The site on this chemoreceptor zinc-binding protein from Spirosoma posed a problem of mixed chemistry: its helices exposed oily side chains, which favor burial, beside charged and polar ones, which need water or a partner. The starting binder was an 83-residue, three-helix minibinder. All structures and binding effects described here were computed, not measured.

Target: MHCRKNDPHRVEQRTGQEDLLAYWLTAIAEFHSLHTQLSDCLAVHNHSLTSSPETAQWIGQCSVRQVKTLIATMHNELEALLNDANQFERLTKREGYEQLATHVNHVRHLNQQAKTLLCLASLPTG

Starting binder: SEEYKKKLRKELIENIFKAAGYEMDEDKAMKIEDKKEREKKIKKLKEKYEIEKDLIKEKIKILGIEGLKEIIKELIKKLKKIL

Folding the sequences together gives this model.
């Protein structure tokens, strides 16, 4: 069973500012939940380690390294989101629309990667 | 009033997290093996998502830019607390 990919074109529309803003806010909330789930997944794995070093590098069919890397990448994106908050007035004007849409697409891309890793982590090892 | 705006901001945060939750629940429902059960669950989740999205858009119109600035700062603060 393959995990579903989000359609990146959902946030490229320029006809509805409220739509773009709703997508942005929802993407941030999803980002929060997925970061928490990835972190919890890693924490549970670390607490249950009683086996060989080779098996310690896997959570289901997902590499521990991939999970750690994505968590770090999502943490760096948080810094970019803070910078956007300081520019919120500019981003909500017509001139900022493209930049906001680009940022929403970046967050949604990271969210999709997190969903993929969580899906792999839920599969039996092997 | 400020009390009304504070109530609306609290409600908007709840709408945002419910919408995100329904979207993520849709992803989980895609794993259901029975096609009829899967399609029924996904349709119901999409309907709930659209209700919350409409409420989010309406509250965005009422609160304006200043209210949204506060919402975004609060969301980012929640993210930083995880770290």
């Amino acid at each position: 069973m393959h995990c579903r990919k989000n359609d990146p074109h959902r946030v490229e529309q320029r006809t509805g500012q409220e739509d773009l803003l709703a997508y942005w806010l929802t993407a941030i909330a999803e980002f929060h939940s997925l970061h928490t789930q990835l972190s919890d997944c890693l924490a549970v794995h670390n607490h249950s380690l009683t086996s060989s070093p080779e098996t310690a590098q896997w959570i289901g069919q997902c590499s521990v390294r991939q999970v750690k890397t994505l968590i770090a990448t999502m943490h760096n994106e948080l810094e970019a989101l803070l910078n956007d908050a300081n520019q919120f007035e500019r981003l909500t004007k017509r001139e900022g629309y493209e930049q906001l849409a680009t940022h929403v697409n970046h967050v949604r891309h990271l969210n999709q990667q997190a969903k993929t890793l969580l899906c792999l982590a839920s599969l039996p090892t092997g | 009033s400020e009390e009304y705006k504070k109530k609306l901001r609290k409600e908007l945060i709840e709408n945002i997290f419910k919408a995100a939750g329904y979207e993520m629940d849709e992803d989980k429902a895609m794993k259901i093996e029975d096609k009829k059960e899967r399609e029924k669950k996904i349709k119901k989740l999409k309907e709930k998502y659209e209700i919350e999205k409409d409420l989010i858009k309406e509250k965005i119109k009422i609160l304006g830019i200043e209210g949204l600035k506060e919402i975004i700062k609060e969301l980012i603060k929640k993210l930083k607390k995880i770290l």

The starting binder was the first working design, the one on which swaps were tried until another surpassed it. Residues belong to the binder unless marked as the target's.

## Design 1

With F17→K and L79→A in place, the binder was predicted to fall far below the working design. F17 in helix 1 had rested against target A29 and H32, and L79 in helix 3 against target F31, H32 and L78. The mutant could not be placed reliably, perhaps because both swaps stripped hydrophobic cover from this patch.

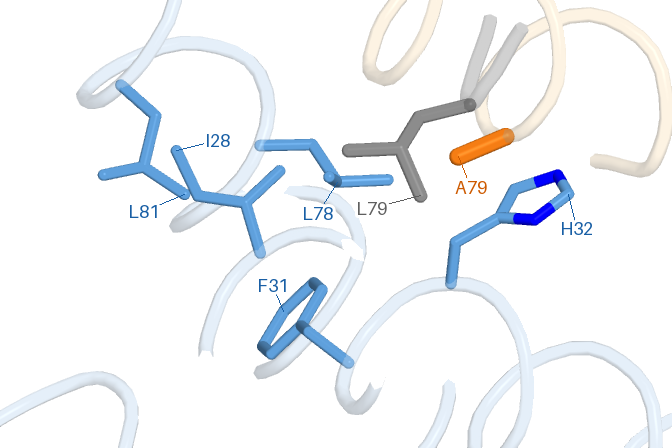
L79→A, with the old side chain gray, the new one orange, and target I28, F31, H32, L78 and L81 blue. These views use one predicted model apiece and draw its polar contacts as dashes; a bond that most other predictions lack is treated as absent in the text.

## Design 2

After A20→L and E66→L, predicted affinity was far lower, with no dependable binding arrangement. A20 had sat against target A29 and E30, where leucine may not fit. Removing the likely repulsion between E66 and target E89 did not rescue the pair.

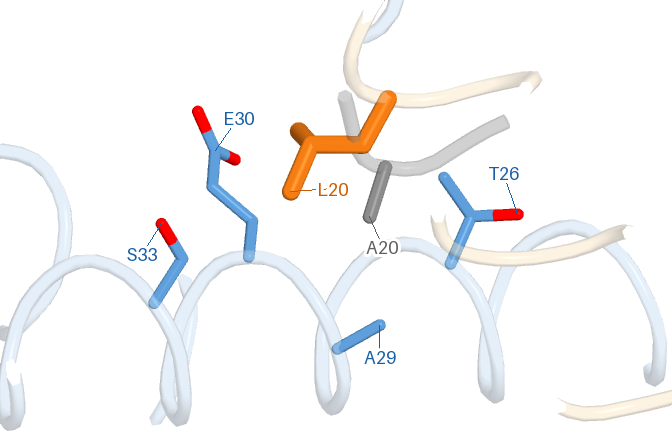
A20→L beside target T26, A29, E30 and S33.

## Design 3

The A19→E mutant was expected to bind far less avidly than the working design. Both side chains only grazed target T26, so direct contact explained little. The binder shifted, however, and I60 left target L21 while M24 left target E30.

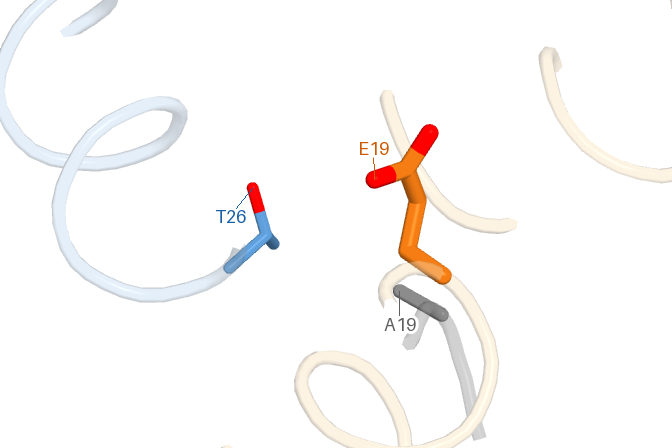
A19→E beside target T26.

## Design 4

The predicted effect of M24→I on affinity was beneficial. Both side chains lay against target E30 and L34, and D27 lost its salt bridge to target K115, so the contacts did not explain the gain. The stiffer isoleucine may cost less to immobilize. M24→I entered the working design.

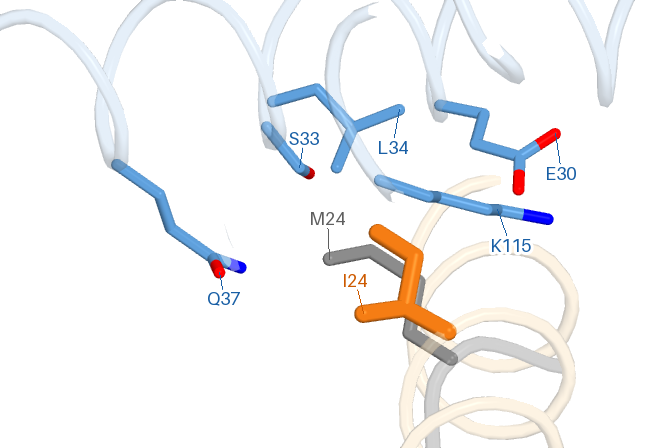
M24→I among target E30, S33, L34, Q37 and K115.

## Design 5

With I60→T and L83→M, the modelled binder greatly underperformed the working design and found no convincing placement. I60 in helix 2 had covered target L21 and A22, and the terminal L83 had met target H75 and L78. Small, polar threonine plausibly suited its oily neighbors poorly, though neither swap was tested alone.

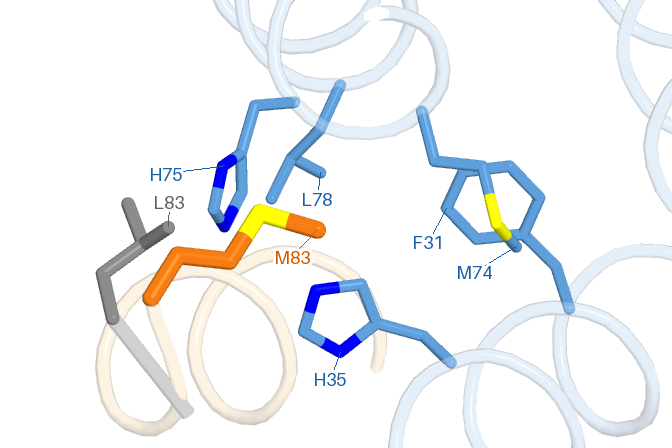
L83→M near target F31, H35, H75 and L78.

## Design 6

After K31→F, K53→H, K57→V and I76→M, computed affinity was higher. F31 kept the lysine's contact with target C119, a fitting partner for a nonpolar ring. Where K53 had only brushed target D19, H53 hydrogen-bonded to it and leaned on target Y23. V57 stayed against target E18 and D19 but gave up the salt bridge to the latter.

M76 retained target L82 and also reached target I28 and A85. Elsewhere, D27 gained a hydrogen bond to target Q112, and D54 a salt bridge to target R14. No single swap could be credited, and all four were carried forward.

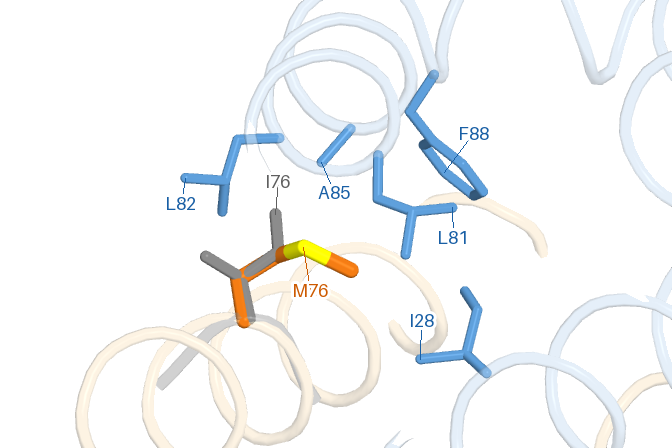
I76→M among target I28, L81, L82, A85 and F88.

## Design 7

The mutant carrying I71→A and L83→F was expected to bind about as well as the working design. Position 71 lost target L25, and position 83 kept target H75 but lost target L78. A new backbone hydrogen bond between K78 and target H32 may have compensated. Neither swap was kept.

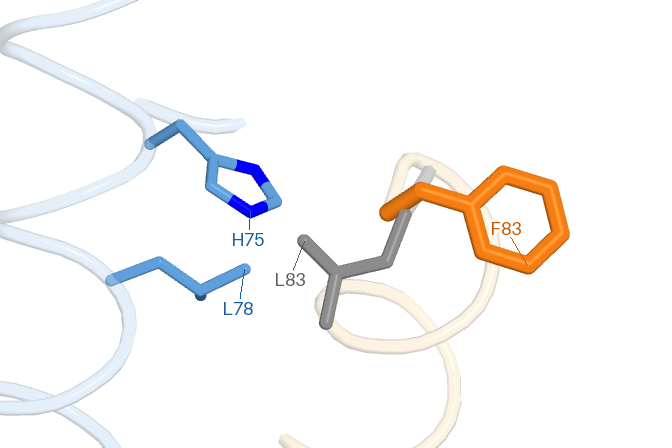
L83→F beside target H75 and L78.

## Design 8

The predicted effect of I16→E with L79→E was severely detrimental, leaving no trustworthy model of the complex. I16 had covered target L25, and L79 had nestled among target I28, F31, H32 and L78. Burying carboxylates there would probably cost them their water with little in return.

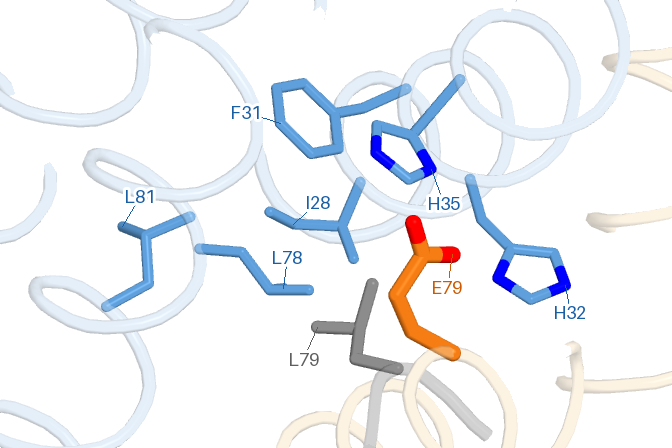
L79→E among target I28, F31, H32 and L78.

## Design 9

With A20→L, K28→F, E50→D and I56→V, the binder was predicted to trail the working design badly, and its position was uncertain. Phenylalanine could not reproduce the hydrogen bond from K28 to target Q37, and the side chains near target R14 and A22 were shortened. The recurrence of A20→L suggested crowding without proving it.

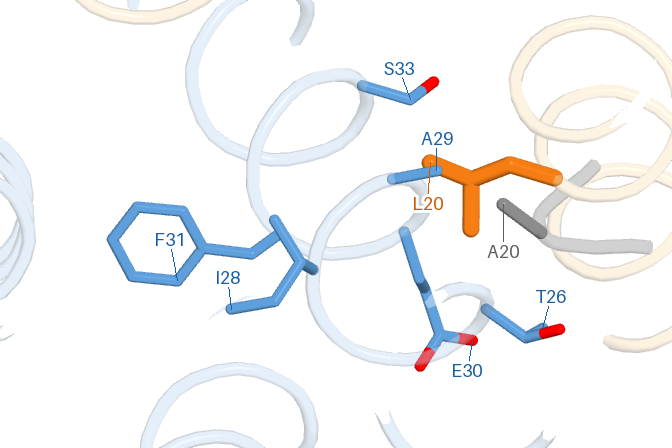
A20→L near target T26, A29, E30 and S33.

## Design 10

After K10→E and L68→V, predicted affinity was about the same. Position 10 made no lasting target contact with either charge. V68 lost target L21 but held target F88, which apparently sufficed. The working design stayed unchanged.

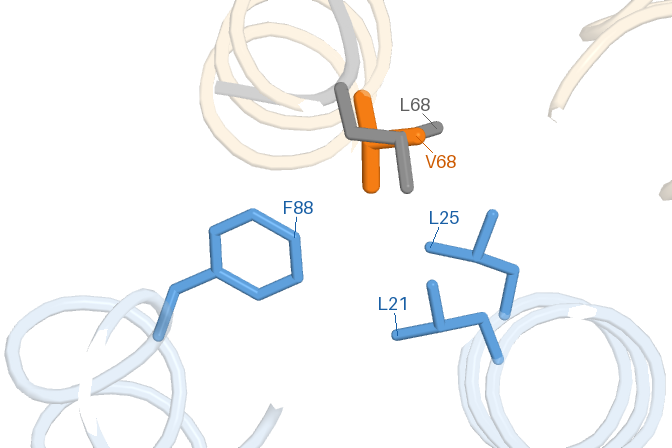
L68→V near target L21, L25 and F88.

## Design 11

The mutant with H53→R and I60→E was expected to bind far more weakly. R53 abandoned the histidine's contacts with target D19 and Y23. E60 kept target A22 but lost target E18 and L21, perhaps because an acid suits neither an acidic neighbor nor an oily one.

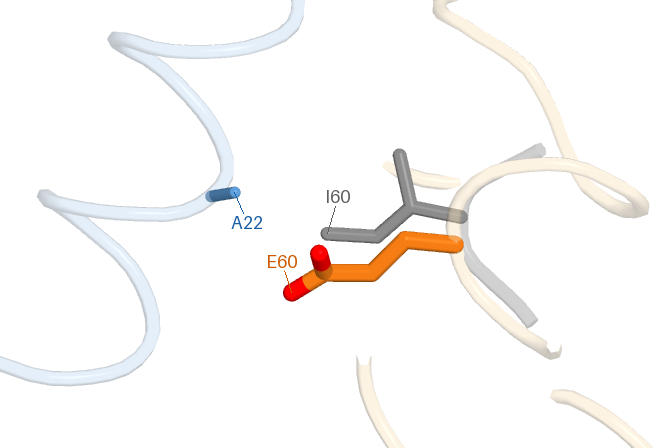
I60→E beside target A22, with the old binder laid onto the new pose.

## Design 12

The computed effect of H53→I, I60→L, M76→D and L79→A was strongly detrimental. I53 could not hydrogen-bond to target D19, and L60 traded target E18 and A22 for target L25. D76 retained only target L82, and A79 only target L78, suggesting that helix 3 had lost much of its hydrophobic grip.

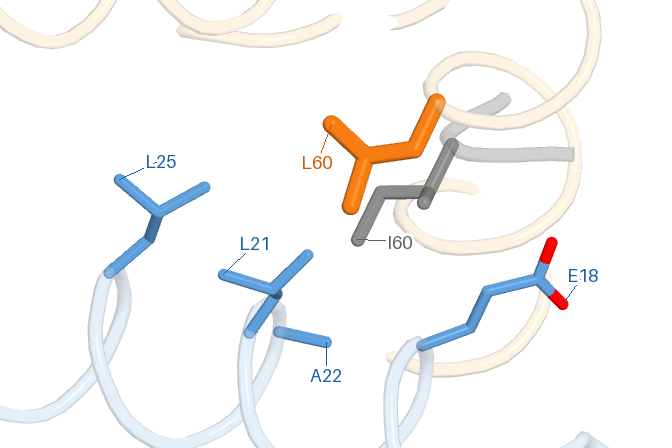
I60→L among target E18, L21, A22 and L25.

## Design 13

With A19→L and V57→H in place, the modelled binder fell well short of the working design. L19, like alanine, merely skimmed target T26. H57 lost the valine's close fit against target E18 and D19, and H53 lost its hydrogen bond. Either larger side chain could have unsettled the interface.

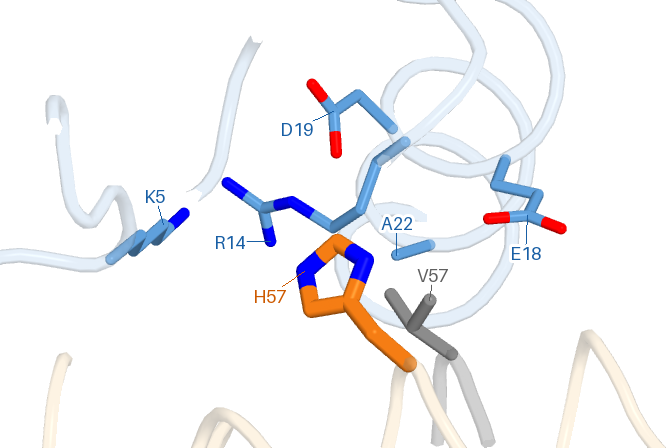
V57→H near target R14, E18, D19 and A22.

## Design 14

After I16→K, E23→A, D27→I and L75→M, predicted affinity was much lower. A23 removed a negative charge near target E30, and M75 added target A29. However, K16 left target L25 and hydrogen-bonded to target T26, I27 forfeited the bond to target Q112, and I24 came off target E30 and L34. The losses seemingly outweighed the gains.

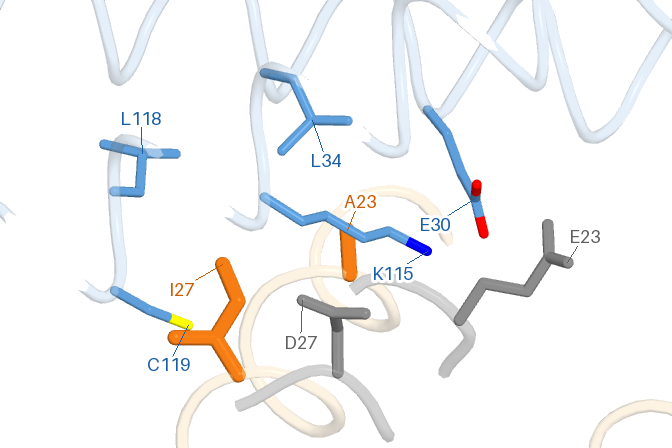
D27→I and E23→A near target E30, K115 and C119, with the old binder laid onto the new pose.

## Design 15

The mutant bearing I16→F, E26→K, D54→P and L79→M was expected to bind far less avidly. Positions 16 and 79 kept their partners, and position 26 had no steady one. P54 lost the salt bridge to target R14, and the binder shifted. Proline, which lacks a backbone NH, may also have distorted helix 2.

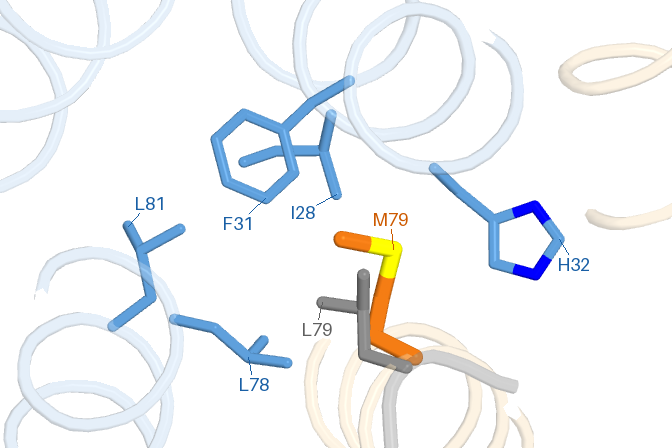
L79→M among target I28, F31, H32 and L78.

## Design 16

The predicted effect of A19→G was detrimental, though milder than that of glutamate earlier. Contact with target T26 remained marginal, while D27 lost its hydrogen bond to target Q112. Alanine may suit this position by being both small and helix-favoring, whereas glycine loosens helices.

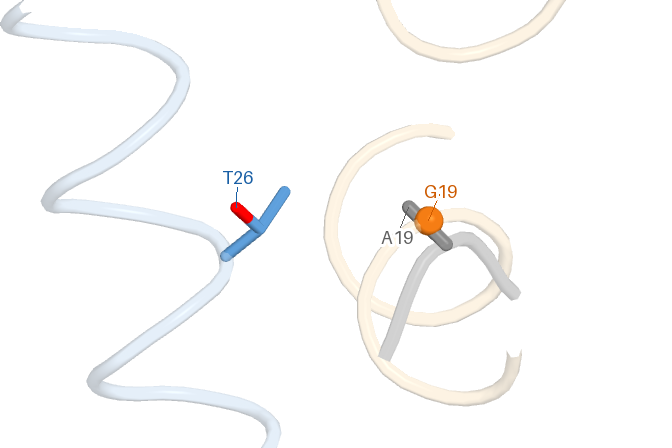
A19→G beside target T26.

## Design 17

With D27→E and I72→V, the binder was predicted to outperform the working design. Longer by a methylene, E27 kept target Q112 and K115, added a hydrogen bond to target T116 and reached target C119. V72 preserved the isoleucine's contacts with target W24, A85 and F88. Glutamate's reach was a plausible cause, though untested alone. Both swaps were carried forward.

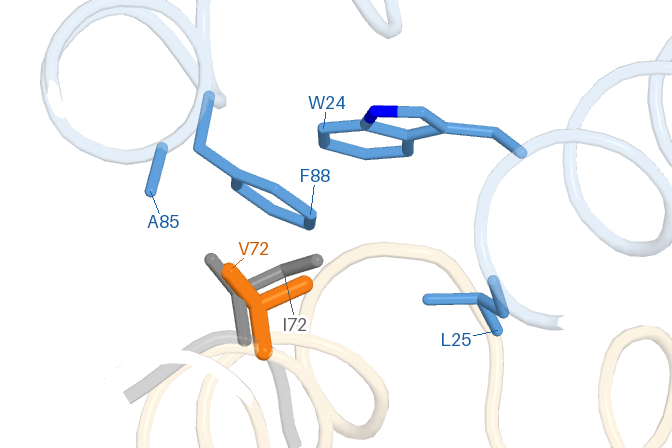
I72→V among target W24, L25, A85 and F88.

## Design 18

After H53→A, computed affinity was far lower. Histidine had hydrogen-bonded to target D19 and pressed against target R14 and Y23. Alanine did neither, and V57 also lost target E18 and D19. This lone swap suggested that H53 anchored helix 2.

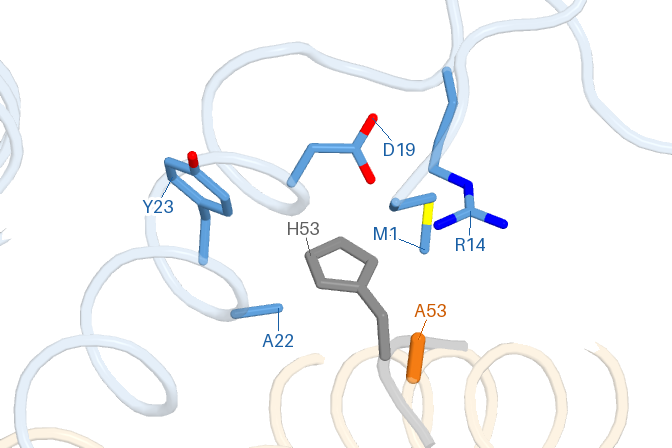
H53→A near target R14, D19, A22 and Y23.

## What the target wanted

Design 17 was the best overall, predicted to bind far better than the starting binder. It carried M24→I, D27→E, K31→F, K53→H, K57→V, I72→V and I76→M.

Final binder: SEEYKKKLRKELIENIFKAAGYEIDEEKAMFIEDKKEREKKIKKLKEKYEIEHDLIVEKIKILGIEGLKEIVKELMKKLKKIL

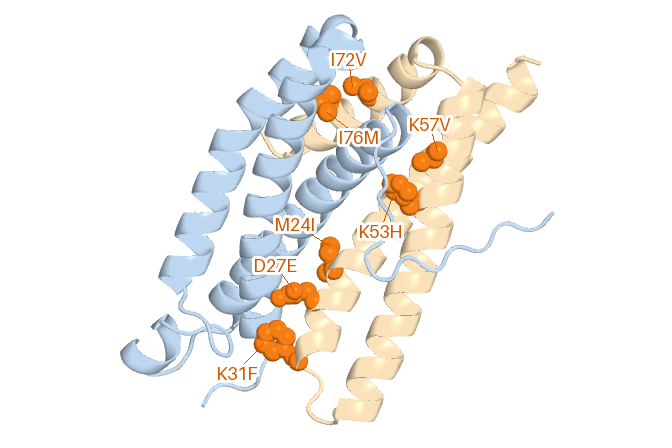
The final complex, with the target pale blue, the binder pale orange, and side chains that differ from the start as orange spheres.

The predictions favored a hydrophobic center: I16 on target L25, I60 on target L21 and A22, and V72, M76 and L79 along the surface formed by target W24, I28, F31, L78, L82 and F88. In helix 1, they favored small alanines at 19 and 20, isoleucine at 24 and, as part of a group of swaps, phenylalanine at 31.

At the polar edges, they favored side chains that reached a partner: histidine at 53 for target D19 and Y23 and, less certainly, glutamate at 27 for target Q112 and T116 and an acid at 54 for target R14. Positions 10, 68, 71 and 83 tolerated some change.

The predictions argued directly against glutamate or glycine at 19 and alanine at 53. On the weaker evidence of combined swaps, they also disfavored charge at 16, 60, 76 or 79, lysine at 17, alanine at 79, bulk at 20 and proline within helix 2.